# Antibody Fv design against ribonuclease P protein component 1

The target was ribonuclease P protein component 1 from Candidatus Micrarchaeota.

Target sequence: MLHELIGLYAKVIDCKDGSQIGIEGRVINETKNLLYLRHDSKTRKVVKKISKFRFSHDGDSFVVDGVEINFRPYERTEKALKFYKRRKLNK

Starting Fv: VH: EVQLVESGAEVKKPGASVKVSCKASGYTFTDSFIHWVRQAPGQRLEWMGWIKPESGHPKYSQKFQDRVTITRDTSASTAYMELSSLRSEDTAIYYCARYYIKILSRGGGGPYILYFYWGQGTLVTVSS VL: QSALTQPASVSGSPGQSITISCTGTSSDVFFENDVSWFQQHPGKAPKLMLYDVSKRPSGVSSRFSGSKSGNTASLTISGLQAEDEADYYCSSDGPGGNYVFGGGTKLTVL

Predicted complex (target, then binder):
């Protein structure tokens, strides 16, 4: 989240569509409404706004409601940097 | 106040089926998961599966998938677990539990609260 | 099931600190997962003591703390009291939406 989501490992930990719960993989692409997760040579699309995600990188992780990342990638990079600075100060 | 009240104890013969109910109150039944976990006397907790009550979508442990069916009735705020082809080793306490992640942040990641509340358990005894 | 390994038992005297370990059998799975800890007294349902590795639910004493390093999570109980004598289970979500519990650890307060 603090940077582009591409390259982070993601796991759908909850979803309004129960069949999407447990989908996981590396984020390889992203649109305003979707994440593309690659796992074992398969790519799956997950709807952001109906899902909760755990993202992880290098042993760090965070949980986010997908509605909060329902932005185009370039918009989110700017907002994520501000959010990261807030979390560091509040931690 | 969150409560999960399970049905009463059952005594069954080998080969029969049992259906345990779990009535939820004090929260919105469709906002979370309901897990089913069993514990044989003196033994470890063993996860059987979960259901997402909003959709009715279940997930089963590989060990139990051929014999367990998990369902719910949203109008009754009740989840059910049915285990078929019972054997003596199925003698256990069967728990339901609410699993809900409440995300507190509005800015894309942050603190959350896990609610993981258990029913009182239902003893199922399988004997010839 | 066997994905999370705990010692069968631990013991300590009142006032001491004790630590219970929970080790994943696959670092890939454990690396991506949250860890929760439950306390279970005889004849009772489990109670959530920690989640997200180290977070305490409301009403849980600050004597209970948690950490994770590599594929091992730890529950530490400081200022051990008689009522802490119970079984303790770690748990985590697993691949494909599965859930898993550790084998449990019996804590004896001497």
């Amino acid at each position: 989240m603090l940077h582009e989501l591409i390259g982070l490992y993601a796991k759908v930990i909850d979803c309004k569509d129960g069949s999407q719960i447990g989908i996981e993989g590396r984020v390889i692409n992203e649109t305003k409404n979707l994440l593309y997760l690659r796992h074992d040579s398969k790519t799956r699309k997950v709807v952001k706004k109906i899902s909760k995600f755990r993202f992880s990188h290098d042993g760090d992780s965070f949980v986010v409601d997908g509605v909060e990342i329902n932005f185009r990638p370039y918009e989110r990079t700017e907002k994520a940097l501000k959010f990261y600075k807030r979390r560091k100060l509040n931690k | 106040e969150v409560q999960l009240v399970e049905s009463g104890a059952e005594v069954k013969k080998p080969g029969a089926s049992v259906k345990v109910s779990c009535k939820a109150s004090g929260y919105t039944f469709t906002d979370s998961f309901i897990h089913w976990v069993r514990q044989a006397p003196g033994q470890r907790l063993e996860w059987m599966g979960w259901i997402k009550p909003e959709s009715g979508h279940p997930k089963y442990s590989q060990k139990f998938q051929d014999r367990v069916t998990i369902t719910r009735d949203t109008s009754a705020s009740t989840a059910y677990m049915e285990l078929s082809s019972l054997r003596s080793e199925d003698t256990a306490i069967y728990y339901c539990a609410r699993y809900y992640i409440k995300i507190l942040s509005r800015g894309g990641g942050g603190p959350y609260i896990l609610y993981f509340y258990w029913g009182q358990g239902t003893l199922v005894t399988v004997s010839s | 099931q066997s994905a999370l390994t705990q010692p069968a038992s631990v013991s300590g005297s009142p006032g001491q600190s004790i630590t219970i370990s929970c080790t994943g059998t696959s670092s890939d799975v454990f690396f991506e997962n949250d860890v929760s800890w439950f306390q279970q007294h005889p004849g009772k349902a489990p109670k959530l003591m920690l989640y997200d590795v180290s977070k305490r639910p409301s009403g849980v004493s600050s004597r209970f703390s948690g950490s994770k390093s590599g594929n091992t999570a730890s529950l530490t109980i400081s200022g051990l009291q008689a009522e802490d004598e119970a079984d303790y289970y770690c748990s985590s979500d697993g691949p494909g939406g599965n859930y898993v519990f550790g084998g449990g650890t019996k804590l004896t307060v001497l």

Every structure and binding outcome described here was predicted computationally, and none was measured.

## 1. H:G108L

The H:G108L mutation boosted predicted affinity for the target. (H: and L: mark the antibody's heavy and light chains, each numbered sequentially; unprefixed residues are the target's.) In CDR-H3, the glycine had only grazed V64, E68 and F83, whereas the leucine packed against the helical residue R76. The added nonpolar surface probably filled space that glycine left open. This variant became the template, the best design so far and the basis for subsequent mutations.

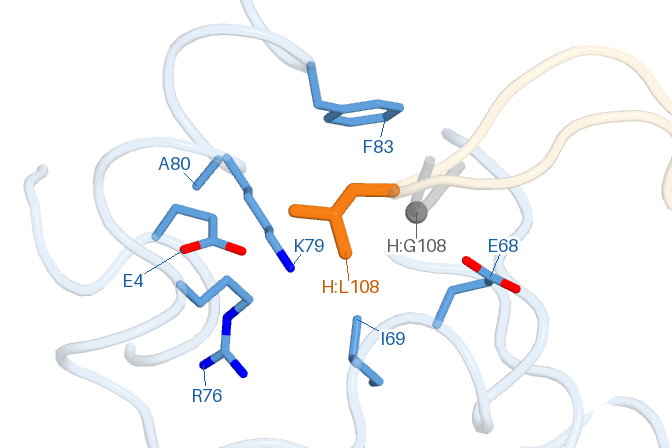
H:G108L near E68, R76 and F83, with the old side chain in gray, the new one in orange and target residues in blue. Only one of the repeated predictions is pictured each time, with dashes for its possible hydrogen bonds; some don't hold up in repeat predictions, and the text doesn't count them.

## 2. H:G107P/H:L108T/L:D34E/L:P95V

H:G107P/H:L108T/L:D34E/L:P95V appeared to impair modelled binding and was discarded. Proline, which lacks an amide hydrogen, replaced the backbone hydrogen bond from H:G107 to E68 with packing, and H:T108 lay against F83 instead of R76. L:E34 remained marginal to R54, while L:V95 gained packing on E24. Despite new polar contacts elsewhere, H:I101 lost its hold on I13 and K52, so a disturbed CDR-H3 may have been responsible.

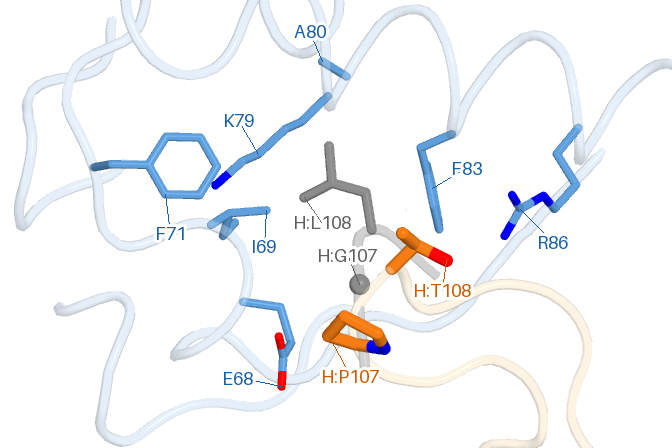
H:L108T and H:G107P beside E68, K79 and F83.

## 3. L:P95S

With L:P95S applied, binding was predicted to be maintained, and the template was kept. The CDR-L3 proline had scarcely reached E24, and the serine only brushed K11 and E24. Neither seemed to contribute much, and the accompanying loss of packing between H:I103 and V64 carried no evident cost.

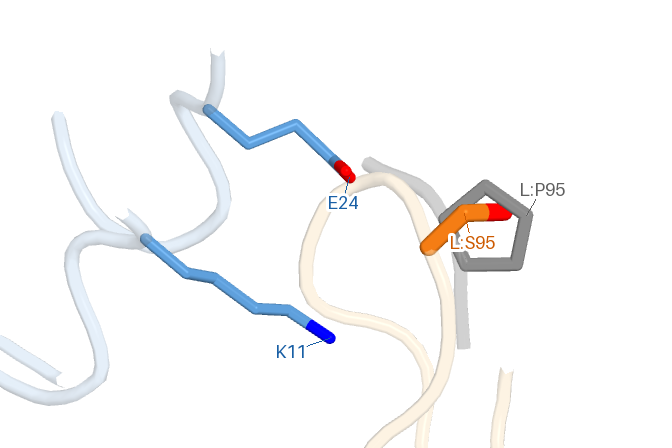
L:P95S with K11 and E24.

## 4. L:D34G

L:D34G was probably a neutral change in predicted affinity and was not adopted. This CDR-L1 aspartate had formed a salt bridge with R54 in the starting design, but in the template it was barely in contact, as was the glycine. The carboxylate therefore seemed dispensable.

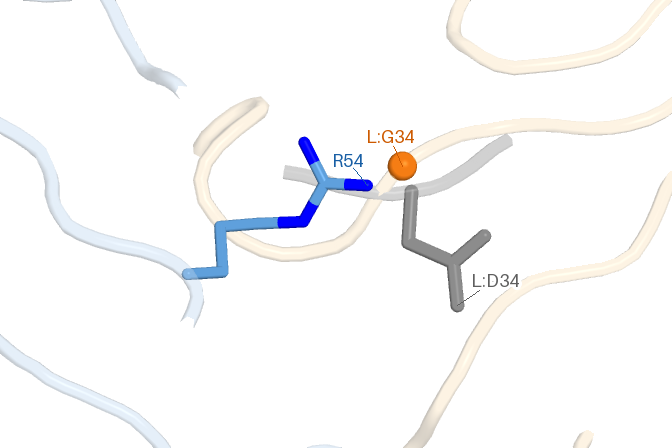
L:D34G next to R54.

## 5. H:I103M/H:G107K/H:G110D/H:Y112F

The H:I103M/H:G107K/H:G110D/H:Y112F mutations severely compromised predicted affinity and were rejected. Methionine preserved the packing on K52, V63, V64 and D65. H:K107 exchanged the backbone hydrogen bond to E68 for contact with R86, which also formed a salt bridge with H:D110. H:F112 still met V63 but lacked the hydroxyl to bond with R54. Replacing two flexible glycines may have strained CDR-H3, although no mutation was tested alone.

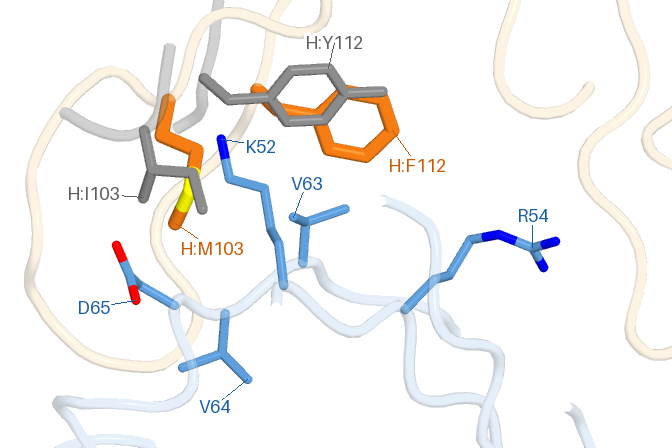
H:I103M and H:Y112F against K52, R54 and V63 to D65.

## 6. H:F33L/H:H57Y/H:I103V/H:G109R

H:F33L/H:H57Y/H:I103V/H:G109R appeared to improve modelled binding and gave the new template. In CDR-H3, H:R109 formed a salt bridge with D60 and packed on F62, where glycine had made only glancing contacts. In CDR-H2, H:Y57 covered G18 and S19 as histidine had. The other side chains shrank: H:L33 in CDR-H1 gave up packing on D14 and I21, and H:V103 retained only D65. The gain could not be assigned to any one mutation.

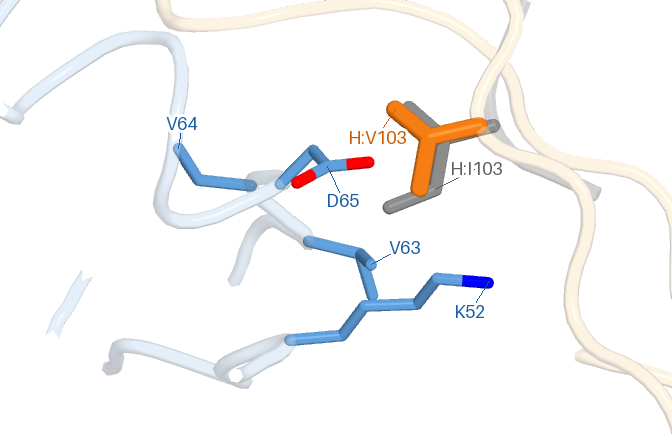
H:I103V beside K52, V63, V64 and D65.

## 7. H:Y100K/L:F31I/L:E32L/L:N33G

With H:Y100K/L:F31I/L:E32L/L:N33G applied, binding was expected to hold level, and the template stood. H:Y100 and L:F31 lost faint contacts, neither residue at L:32 engaged the target steadily, and L:N33G removed a hydrogen bond to S61. The hydrogen bonds from H:I101 to K52 and from H:Y112 to R54 also disappeared. A new salt bridge between L:D93 and K11, and packing of H:V103 on K52, may have compensated.

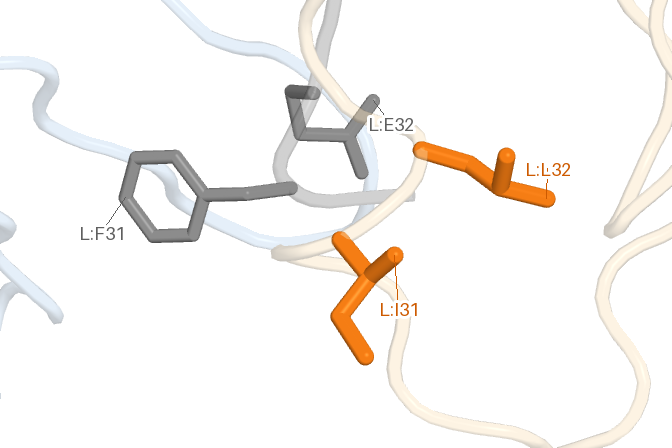
L:E32L and L:F31I, with the old binder overlaid on the new pose and no target residue near enough to be drawn.

## 8. H:I101L/H:Y112F/L:F31M/L:P95E

H:I101L/H:Y112F/L:F31M/L:P95E probably made a worse binder, according to the prediction, and was dropped. H:L101 kept the I13 contact and the backbone hydrogen bond to K52, but its packing shifted from K52 to V63. H:F112 again could not bond to R54, and H:L108 moved from R76 to V64. Both light-chain positions stayed peripheral. Altered CDR-H3 packing was a plausible cause, since step 7 had tolerated losing the R54 bond.

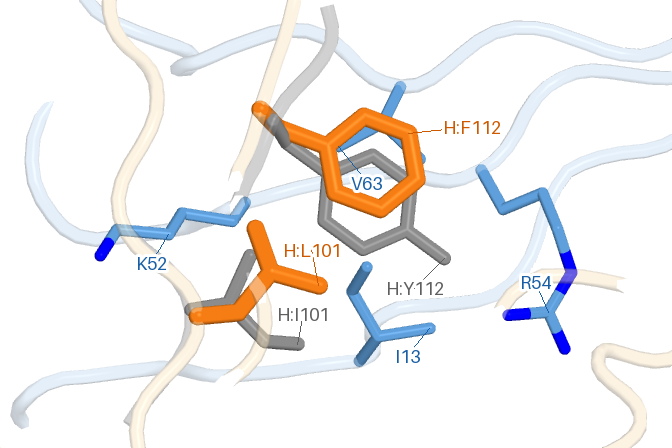
H:I101L and H:Y112F among I13, K52, R54 and V63.

## 9. H:Y57W

The H:Y57W mutation left predicted affinity about the same and was not carried forward. Tryptophan rested on G18 and S19, like tyrosine and histidine before it. These small helical residues seemed to offer a shallow surface on which a larger ring gained nothing.

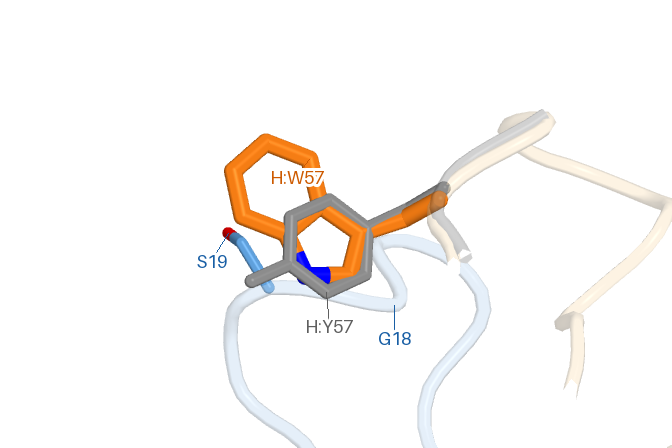
H:Y57W over G18 and S19.

## 10. H:L33F/H:I101S/L:G94Q/L:G97F

H:L33F/H:I101S/L:G94Q/L:G97F appeared to impair modelled binding greatly and was set aside. H:S101 kept the backbone hydrogen bond to K52 but lost the packing on I13 and K52, while L:Q94 preserved the backbone bond to K11. Both new phenylalanines packed on I13 and I21, and H:F33 also reached D14. Meanwhile, CDR-H2 lost contacts with K16 and G18. The rings may have crowded this hydrophobic patch without making up for the isoleucine.

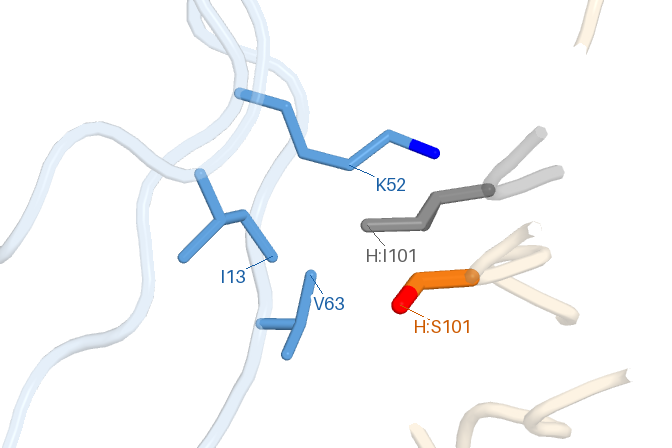
H:I101S with I13, K52 and V63.

## 11. H:R109G

With H:R109G applied, predicted binding was essentially maintained, so the template kept its arginine. The reversion removed the D60 salt bridge and the F62 packing, and H:L108 lost contact with R76. Exposed salt bridges often yield little once desolvation is paid for. The result suggested that the gain in step 6 did not depend on arginine, and that the benefit of H:L108 was not tied strictly to R76.

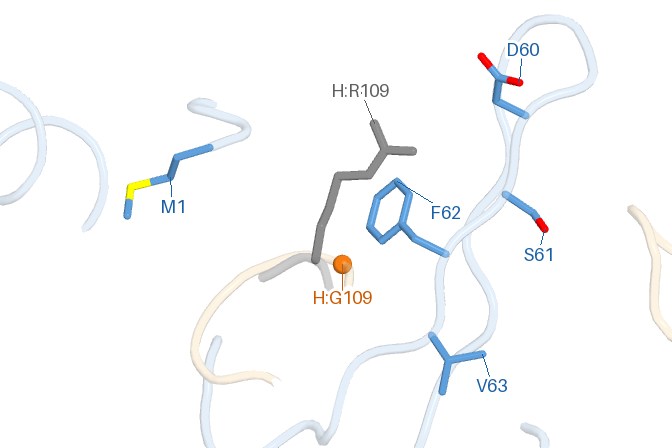
H:R109G near D60, F62 and V63.

## 12. H:L33Y/H:R106H/L:F31T/L:G96R

H:L33Y/H:R106H/L:F31T/L:G96R was judged a probable loss in predicted affinity and was not retained. H:Y33 packed on D14 and I21 and hydrogen-bonded to the I13 backbone, where leucine had hardly made contact. The other mutated positions stayed at the fringe. The light chain gained interactions with Y9 and K11, while H:R109 lost its seemingly dispensable salt bridge. These contacts did not explain the decline.

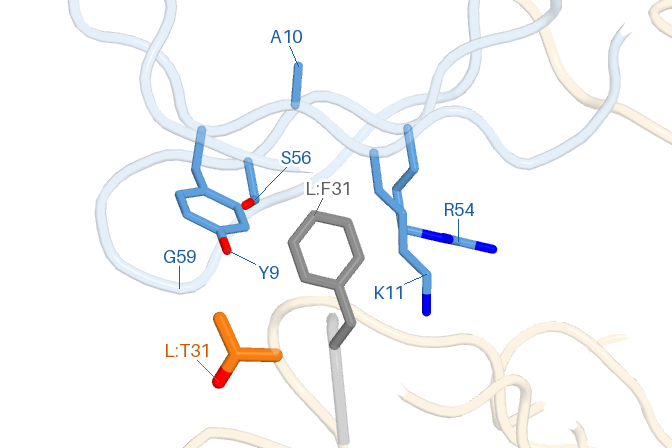
L:F31T near R54, S56 and G59.

## 13. H:V103T

The H:V103T mutation spared predicted affinity, leaving the template unchanged. Threonine, similar in shape to valine, kept the D65 packing, added a hydrogen bond to that residue and reached K52. Elsewhere, H:I101 packing on K52 and the polar contacts of H:R109 and H:Y112 were lost. This site beside charged residues apparently accepted a small branched side chain of either polarity.

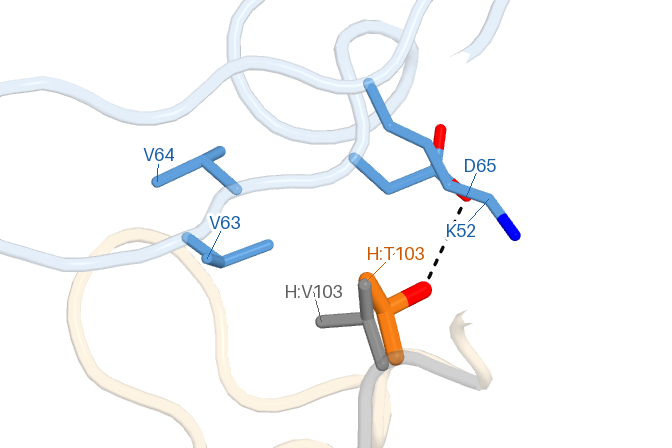
H:V103T alongside K52 and D65.

## 14. H:L33I/H:K52N/H:Y57L/H:R109L

H:L33I/H:K52N/H:Y57L/H:R109L appeared to weaken modelled binding drastically and was abandoned. The complex could not be placed reliably, so no new contacts could be read. In the template, H:K52 had formed a salt bridge with D14 and packed on G18 and I21, next to the ring of H:Y57. Losing both the charge and the ring from CDR-H2 was a likely, though unisolated, cause.

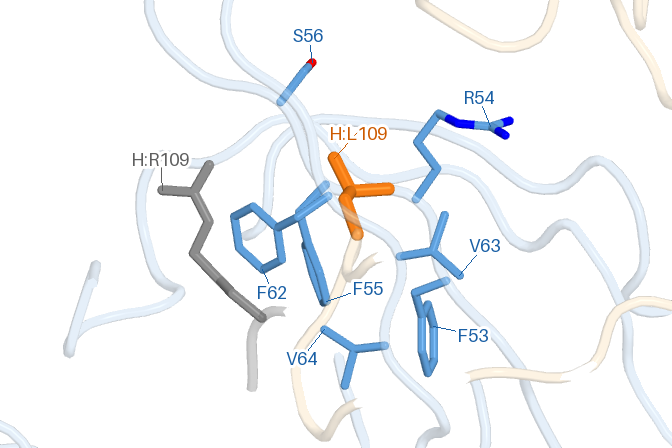
H:R109L near F62, V63 and V64, with the variant overlaid on the earlier design's pose.

## 15. H:W50P/H:R109K/H:Y112F/L:G94T

With H:W50P/H:R109K/H:Y112F/L:G94T applied, predicted binding was sharply reduced, and the template was retained. H:P50 made no stable contact where tryptophan had packed on I21. H:K109 kept F62 but not D60, H:F112 lost the R54 hydrogen bond, and L:T94 preserved the backbone bond to K11. Because the D60 and R54 interactions had been lost harmlessly before, suspicion fell on the proline, which removed a large hydrophobic surface and could distort the strand leading into CDR-H2.

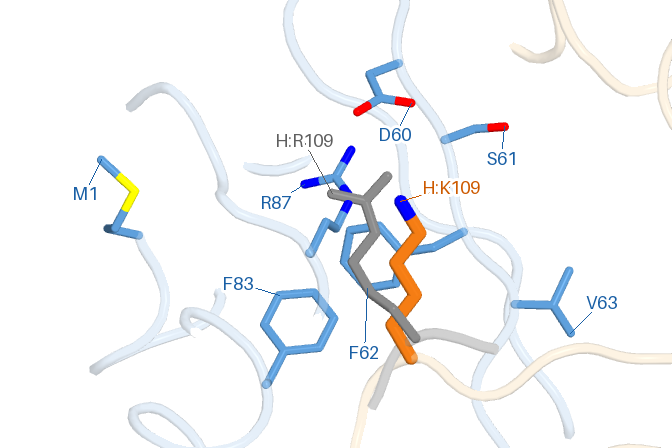
H:R109K beside D60, F62 and V63.

## 16. H:I101L/H:S105A/H:R106N/H:L108R

H:I101L/H:S105A/H:R106N/H:L108R probably gave a much worse binder, as modelled, and was discarded. H:L101 retained I13 and the backbone hydrogen bond but no longer packed on K52. H:A105 and H:N106 lost the faint contacts with E68. H:R108 left R76 and only skimmed V63, perhaps through repulsion between like charges. CDR-H2 also lost contacts with G18 and I21, so the effect extended beyond the mutated loop.

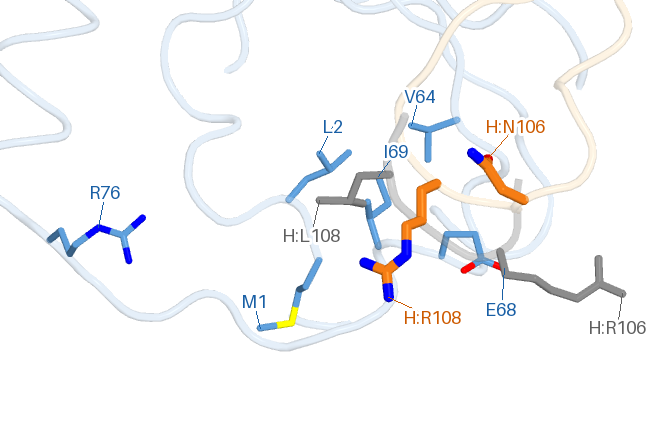
H:L108R and H:R106N near V64, E68 and R76.

## The best design and the target's preferences

The best design was the template from step 6, which carried H:F33L/H:H57Y/H:I103V/H:G108L/H:G109R. It was predicted to bind far better than the starting Fv, with a confidently modelled interface.

Final Fv: VH: EVQLVESGAEVKKPGASVKVSCKASGYTFTDSLIHWVRQAPGQRLEWMGWIKPESGYPKYSQKFQDRVTITRDTSASTAYMELSSLRSEDTAIYYCARYYIKVLSRGLRGPYILYFYWGQGTLVTVSS VL: QSALTQPASVSGSPGQSITISCTGTSSDVFFENDVSWFQQHPGKAPKLMLYDVSKRPSGVSSRFSGSKSGNTASLTISGLQAEDEADYYCSSDGPGGNYVFGGGTKLTVL

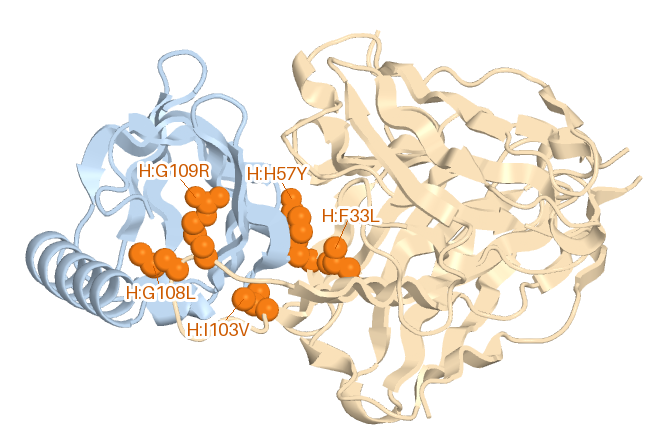
The final complex, with the target in pale blue, the binder in pale orange and side chains that differ from the start as orange spheres.

The predictions favored an interface carried mainly by the heavy chain. In CDR-H2, this meant tryptophan at H:50 against I21, a positive H:K52 paired with D14, and an aromatic ring at H:57 over G18 and S19, supported by H:E54 on K16 and H:S55 on the G18 backbone. In CDR-H3, it meant isoleucine at H:101 against I13 and K52, valine or threonine at H:103 beside D65, and tyrosine at H:112 between R54 and V63. Leucine at H:108, near R76, was the only mutation to improve predicted binding on its own.

In the light chain, L:D93 paired with R54 and the L:G94 backbone bonded to K11. CDR-L1 tolerated considerable change, as did L:95 with serine and H:109 with glycine.

The predictions disfavored variants that replaced H:W50, H:K52, H:I101, H:L108 or H:Y112, substituted the glycines at H:107 and H:110, or returned an aromatic ring to H:33. These warnings all came from combined mutations and did not establish individual effects. Extra salt bridges and hydrogen bonds were no reliable guide to improvement, and the favored designs preserved close packing on the target's strands and around I21.